Substitutions in a minibinder against pyridoxamine 5'-phosphate oxidase

The target is a Bacillota protein annotated as pyridoxamine 5'-phosphate oxidase, and the binder is a helical chain of 77 residues.

Target sequence: MDEVLKFLTDNKVFYLATVNGDAPALRPFGFAMKYNNKLYFCTANTKNVYKQLKANPKMQISATSPEGKWLRLNGKAVFNTSKESQEAVLNTMPMLKNMYTVGDPTFETFYIDQADATFYDMQGNSHNVKF

Starting binder: GSEEAEIARFLRELSKHYSPRSVNVVREAIEKGNIDFKKVEAEWKELVRRAEGGKESAEAYVKLSDWMRVLMAVLSQ

Predicted complex (target, then binder):
Amino acid sequence: MDEVLKFLTDNKVFYLATVNGDAPALRPFGFAMKYNNKLYFCTANTKNVYKQLKANPKMQISATSPEGKWLRLNGKAVFNTSKESQEAVLNTMPMLKNMYTVGDPTFETFYIDQADATFYDMQGNSHNVKF
Amino acid sequence: GSEEAEIARFLRELSKHYSPRSVNVVREAIEKGNIDFKKVEAEWKELVRRAEGGKESAEAYVKLSDWMRVLMAVLSQ
């Protein structure tokens, strides 16, 4: 998990895919943290990504580095929002205080379960981690 | 009022560095109350001040670029 977190945070922006009925949906994300030994993300429950993950928790993340390495991460979203997890988000990335406060009923946190991550390089190498 | 003028100046400053589409995302977020204008403006001004201060300017420009990239991603998700 630590290698995935480092890759996502070093490269700043990653893309999260969801199932929207019988079609894919995709949007940028900019936050990830380790919290209670899980890889956490956040969103607002007014967003389509929230509604889609509640309807079908299957998700995929893709990210790239300037060196031409990339990550493909599969798993299932598990929403687990508390004042403590919200506080952890805002402590990890204070910029998010521009959008959220602790206790905001729209502010949701979720972790990825059954995670299956593959890292690739331009030389044809890959490696896999699961958590 | 006065706050509307401050918002307009802020968006004009952003447009010097970012596309009209990116600036419009920020404008809409402020207008809809999805973002606290005063907090965002304060953070941006501090990053610009450090970038233009000369002493840490290269690192500060990288931080400013990363800040905007992450803000756009969070607002657009």

The site includes a helical stretch from Pro94 to Met99, strand residues such as Pro28, Phe29 and Thr43, and loop residues such as Lys12, Val13 and Gly30. All structures and binding effects here are computed estimates that experiments would need to confirm. Each mutant is built on the working design, the best so far, and compared with it. Substitutions are always in the binder, and the residues they contact are the target's.

We begin with arginine 69 to tryptophan. The arginine, on the binder's fourth helix, hydrogen-bonds to the Asn11 backbone and touches Val13. The substitution is expected to weaken the complex. The mutant cannot be placed reliably, and a rigid indole may be unable to replace arginine's flexible reach.

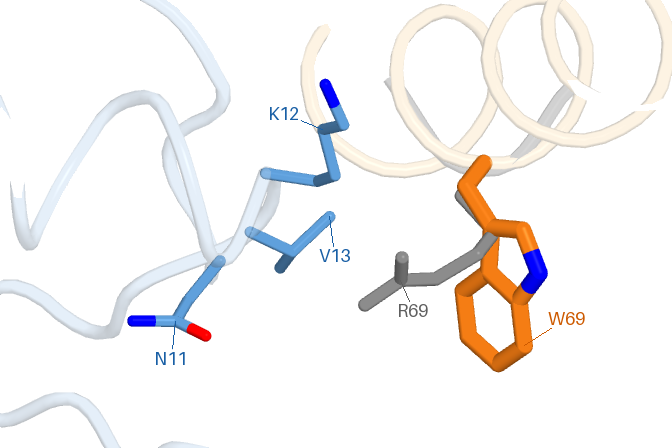
Arginine 69 to tryptophan near Asn11, Lys12 and Val13, with the old side chain gray, the new one orange and target residues blue. Each close-up shows one of several predicted models, with close polar atoms joined by dashes; only those that persist from model to model count as bonds in the text.

Next come two loop substitutions, isoleucine 35 to methionine and glutamine 77 to arginine. The isoleucine touches Met99, while the glutamine meets Phe29 and hydrogen-bonds to Thr43. The prediction is a step back. The binder's position is uncertain, and either change could be responsible.

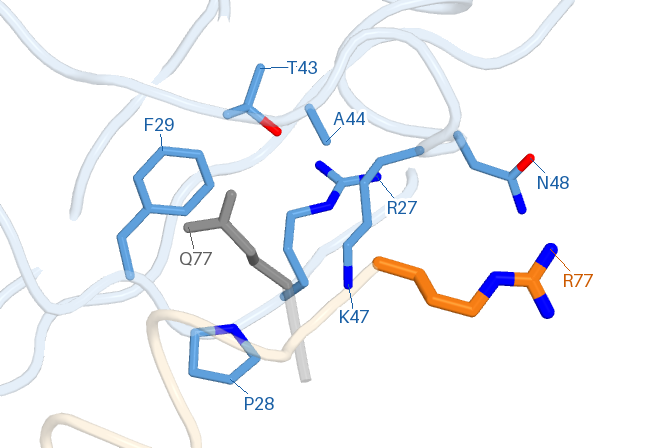
Glutamine 77 to arginine near Phe29, Thr43 and Lys47, overlaid on the earlier pose.

Another mutant combines glutamate 43 to tyrosine, aspartate 66 to tryptophan and leucine 71 to isoleucine. The originals hydrogen-bond to Asn98, touch Lys12 and touch Met95, respectively. This mutant is predicted to bind less favorably than the working design. No dependable arrangement emerges, perhaps because the new aromatic rings crowd the interface.

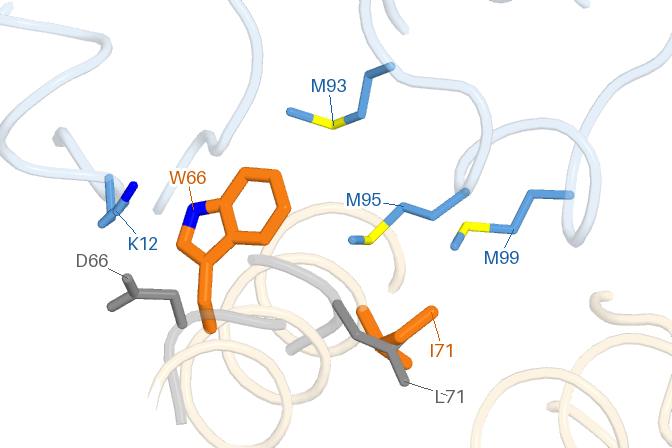
Aspartate 66 to tryptophan and leucine 71 to isoleucine, with Lys12, Met93 and Met95.

Arginine 69 to phenylalanine and glutamine 77 to tyrosine replace the hydrogen-bond partners of Asn11 and Thr43. Per the model, the pair probably impairs recognition. The docking is unresolved, and losing those polar contacts is a plausible cause.

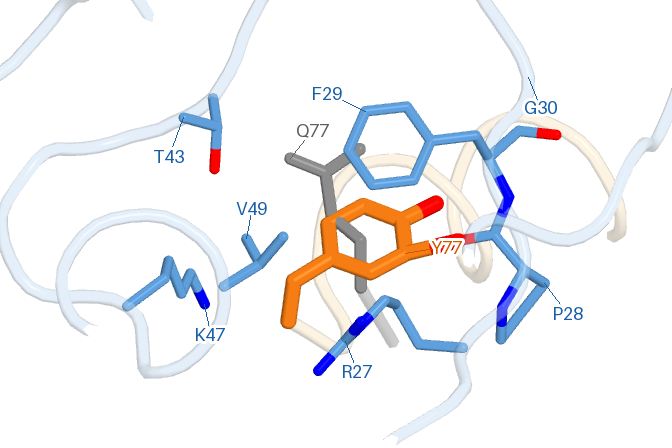
Glutamine 77 to tyrosine near Phe29, Thr43 and Lys47.

Glutamate 43 to glutamine alters a residue on the third helix that hydrogen-bonds to Asn98. This binder is predicted to bind much more strongly and becomes the working design. Glutamine keeps that bond, touches Met95 and hydrogen-bonds to its backbone, although binder Val40 loses contact with Asn98. The likely reason is that an amide can donate a hydrogen bond to a backbone carbonyl, which a charged carboxylate cannot.

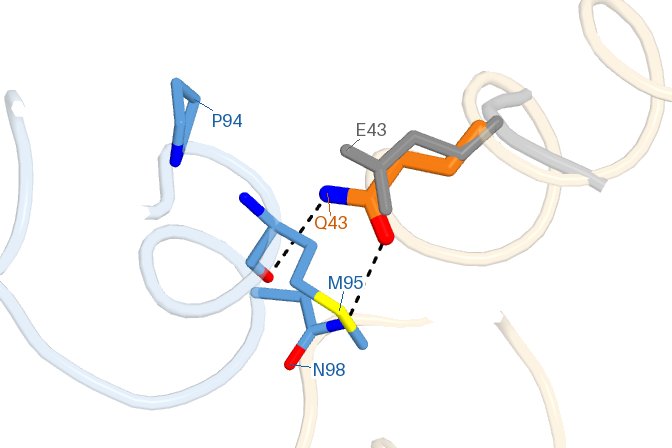
Glutamate 43 to glutamine beside Pro94, Met95 and Asn98.

Glutamine 77 to valine changes the terminal residue, which now touches Phe29, Thr43 and Lys47, hydrogen-bonding to Thr43 and, through its own backbone, to Lys47. Computed affinity declines sharply. The mutant has no reliable placement, suggesting that this end needs glutamine's length and polar tip.

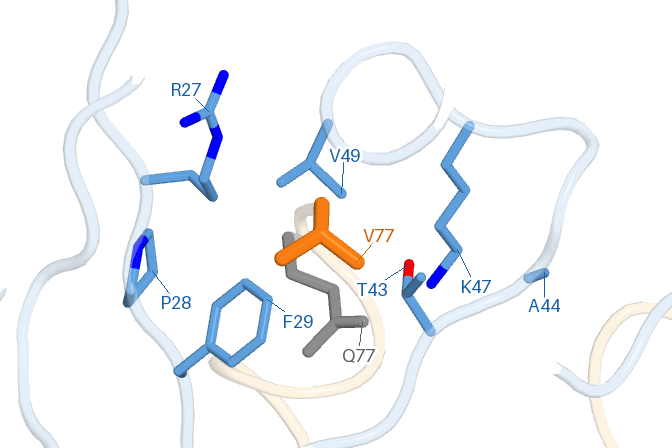
Glutamine 77 to valine near Phe29, Thr43 and Lys47.

Arginine 69 to tryptophan returns with valine 70 to leucine and leucine 71 to lysine. Arginine contacts Asn11 and Val13, valine meets Gly30, Met93 and Met95, and leucine touches Met95. The set is expected to weaken the complex greatly. Its geometry is uncertain, though a charge beside methionine could add to the cost of the tryptophan.

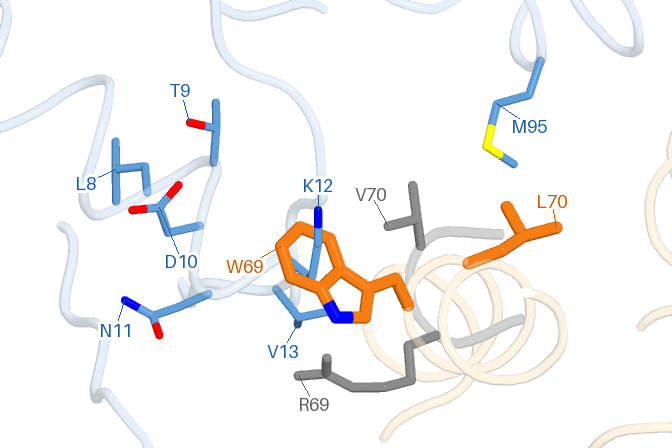
Valine 70 to leucine and arginine 69 to tryptophan, with Asn11, Val13 and Met95, overlaid on the earlier pose.

Aspartate 36 to glutamine accompanies glutamine 77 to histidine. The aspartate shares a backbone-to-backbone hydrogen bond with Asn98, and the glutamine sits against Phe29, Thr43 and Lys47. The predicted result is a large regression. No trustworthy contacts remain to interpret, but histidine may be a poor mimic of the terminal amide.

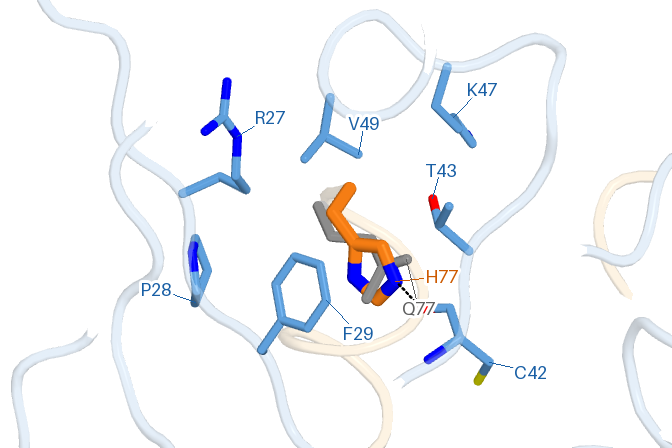
Glutamine 77 to histidine near Phe29, Cys42 and Thr43.

Glutamate 56 to aspartate is paired with valine 74 to asparagine. The glutamate has no steady target contact, while the valine touches Leu96 and Met99. The mutant is predicted to bind more favorably, so both substitutions enter the working design. Asparagine keeps valine's partners and adds Gly30, and binder Leu75 gains contact with Met99. Since Asp56 stays off the interface, a better fit at 74 is the likelier cause, though it is not tested alone.

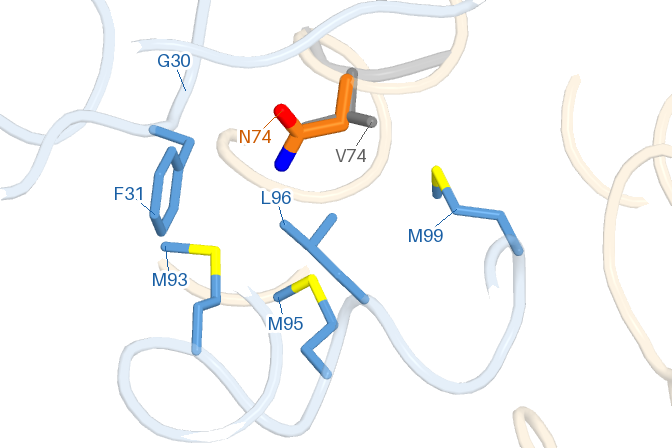
Valine 74 to asparagine among Gly30, Leu96 and Met99.

Valine 40 to histidine changes a third-helix residue that again rests against Asn98. Per the model, it probably impairs recognition severely. The binder's location becomes uncertain, perhaps because the ring needs more room than is available.

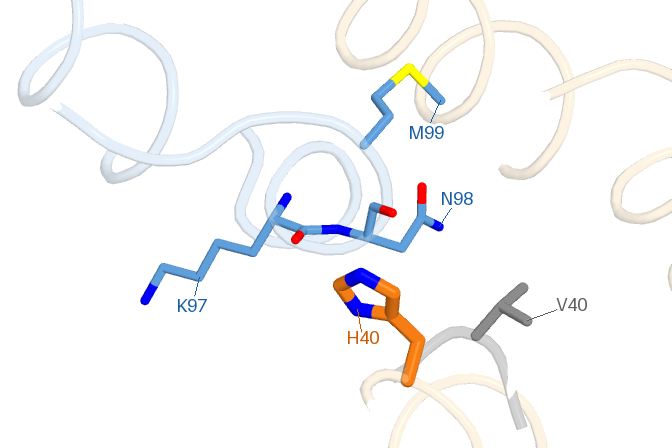
Valine 40 to histidine near Lys97, Asn98 and Met99, overlaid on the earlier pose.

Leucine 71 to histidine replaces a contact with Met95. The binder is predicted to bind much less strongly. Histidine still touches Met95, and binder Asn74 even gains a hydrogen bond to the Gly30 backbone, so the contacts do not explain the loss. A flat, polar ring may simply suit methionine less well than leucine does.

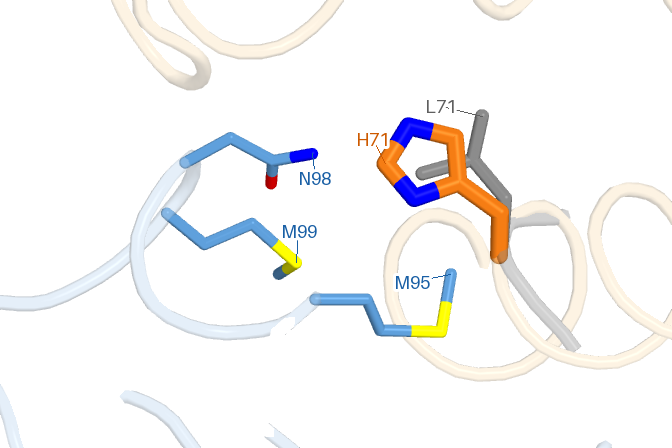
Leucine 71 to histidine near Met95, Asn98 and Met99.

Glutamine 43 to glutamate is combined with aspartate 66 to glutamine and leucine 71 to isoleucine. Glutamine hydrogen-bonds to Asn98 and the Met95 backbone, while the others touch Lys12 and Met95, respectively. Computed affinity falls steeply. No convincing complex emerges, and undoing the amide at 43 probably contributes.

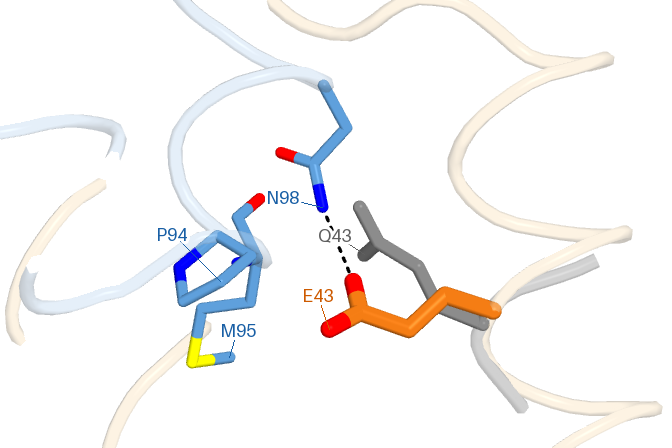
Glutamine 43 to glutamate beside Pro94, Met95 and Asn98.

Now come tryptophan 67 to leucine, asparagine 74 to valine and glutamine 77 to tyrosine. Tryptophan touches Met95, asparagine meets Gly30, Leu96 and Met99, and glutamine contacts Phe29, Thr43 and Lys47. The trio is expected to weaken the complex considerably. With the docking unresolved, the loss cannot be assigned to any one change.

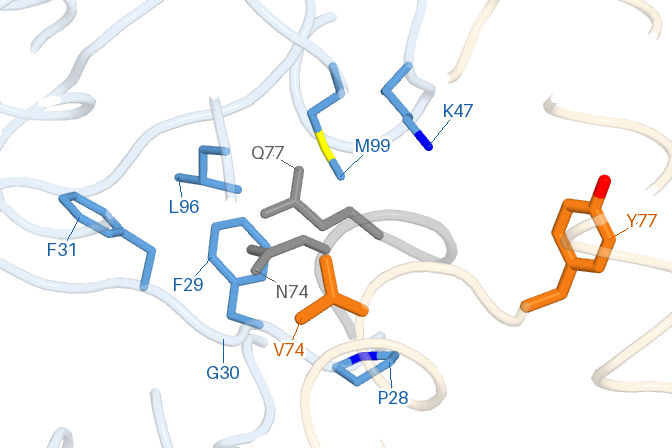
Glutamine 77 to tyrosine and asparagine 74 to valine, with Phe29, Gly30 and Met99, overlaid on the earlier pose.

Glutamine 43 to glutamate and asparagine 74 to isoleucine replace the amide bonded to Met95 and Asn98 and the one beside Gly30, Leu96 and Met99. The prediction is a major step back. Glutamate loses the Met95 backbone bond and isoleucine loses Gly30. Binder Val40 gains a backbone hydrogen bond to Asn98, while binder Gln77 rests less closely against Thr43. The pattern suggests that the amides matter, without separating their roles.

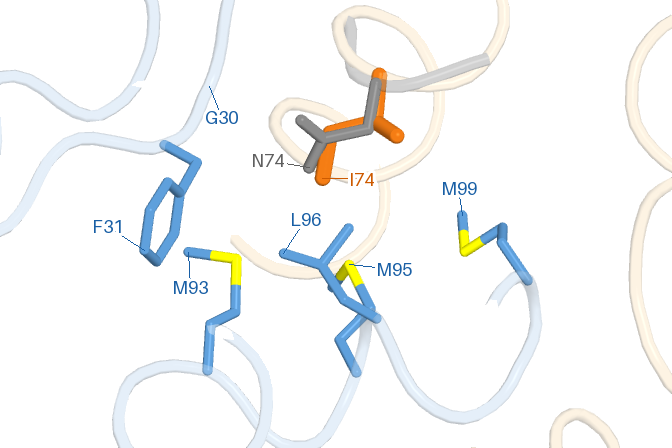
Asparagine 74 to isoleucine among Gly30, Leu96 and Met99.

Alanine 73 to glycine, serine 76 to lysine and glutamine 77 to asparagine alter the binder's end. Alanine nestles against Val13, Pro28 and Phe29, serine grazes Arg27, Pro28 and Lys47, and glutamine contacts Phe29, Thr43 and Lys47. The mutant is predicted to bind far less favorably. Its placement is unreliable. Glycine could loosen the helix, lysine could repel nearby positive charges, and asparagine may be too short.

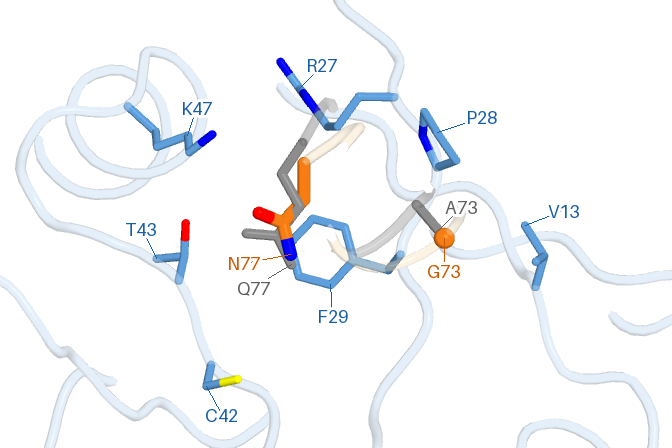
Glutamine 77 to asparagine and alanine 73 to glycine, with Val13, Pro28, Phe29 and Thr43.

Asparagine 34 to lysine, lysine 39 to isoleucine and serine 76 to asparagine come together. Asparagine brushes Asn98 and Met99, lysine touches Asn98, and serine grazes Arg27, Pro28 and Lys47. Per the model, recognition probably improves, and all three join the working design. Isoleucine adds contact with Lys97, binder Gln43 gains a hydrogen bond to the Pro94 backbone, and positions 34 and 76 remain marginal. Removing a positive charge beside Lys97 may help, but no substitution can be credited individually.

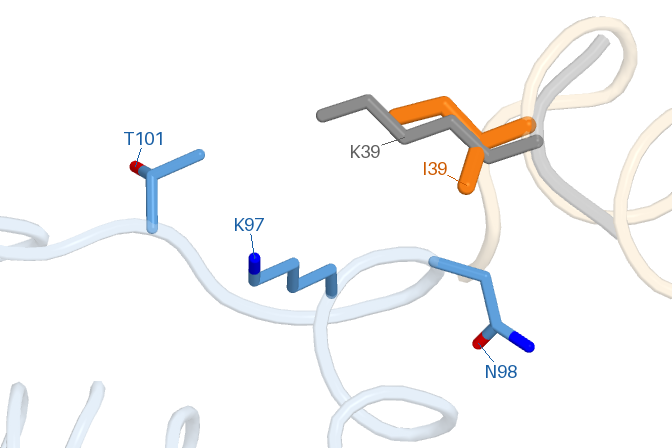
Lysine 39 to isoleucine near Lys97, Asn98 and Thr101.

Glutamate 3 to arginine reverses a charge on the first helix, where there is no steady target contact. Binding strength is predicted to stay about the same, and the substitution is not kept. Arginine makes no lasting contact either, which probably explains the indifference.

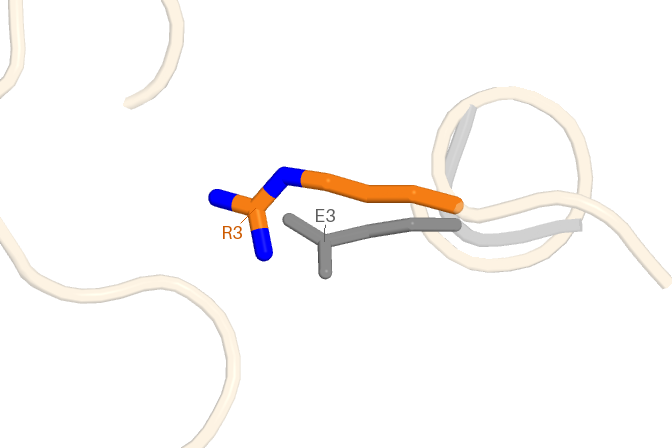
Glutamate 3 to arginine, with no target residue close enough to draw.

The best design overall carries Lys34, Ile39, Gln43, Asp56, Asn74 and Asn76. It is predicted to bind far better than the starting binder, with a confidently modelled interface.

Final binder: GSEEAEIARFLRELSKHYSPRSVNVVREAIEKGKIDFKIVEAQWKELVRRAEGGKDSAEAYVKLSDWMRVLMANLNQ

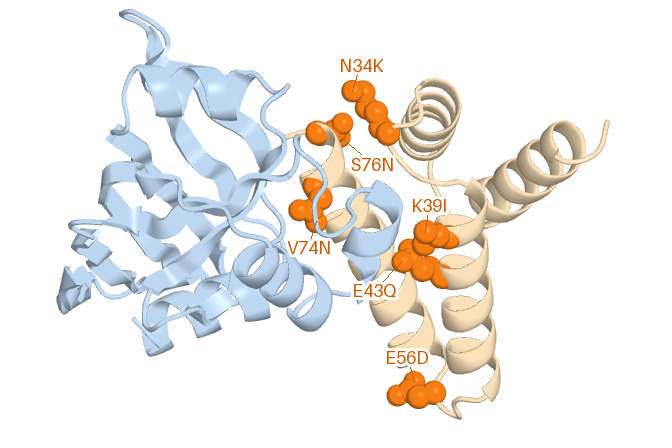
The final complex, with the target pale blue, the binder pale orange and the substituted side chains as orange spheres.

The predictions favor a binder that combines hydrophobic contact with well-placed neutral amides. The clearest case is binder Gln43, which hydrogen-bonds to the target's Asn98 and the backbones of Pro94 and Met95. Binder Gln77 reaches the target's Cys42 and Thr43, and every mutant replacing it fares worse, though only valine is tested alone. Binder Asn74 near the target's Gly30 and binder Ile39 near its Lys97 are favored on evidence from combined substitutions.

Around these, the modelled interface uses binder Trp67, Val70 and Leu71 to cover Met95, Ile35 and Leu75 to cover Met99, and the small Ala73 to fit against Val13, Pro28 and Phe29. Binder Arg69 and the backbone of binder Asp36 supply hydrogen bonds to Asn11 and Asn98. The predictions argue against a carboxylate at binder position 43, aromatic rings at 69, histidine at 40 or 71, and valine at 77.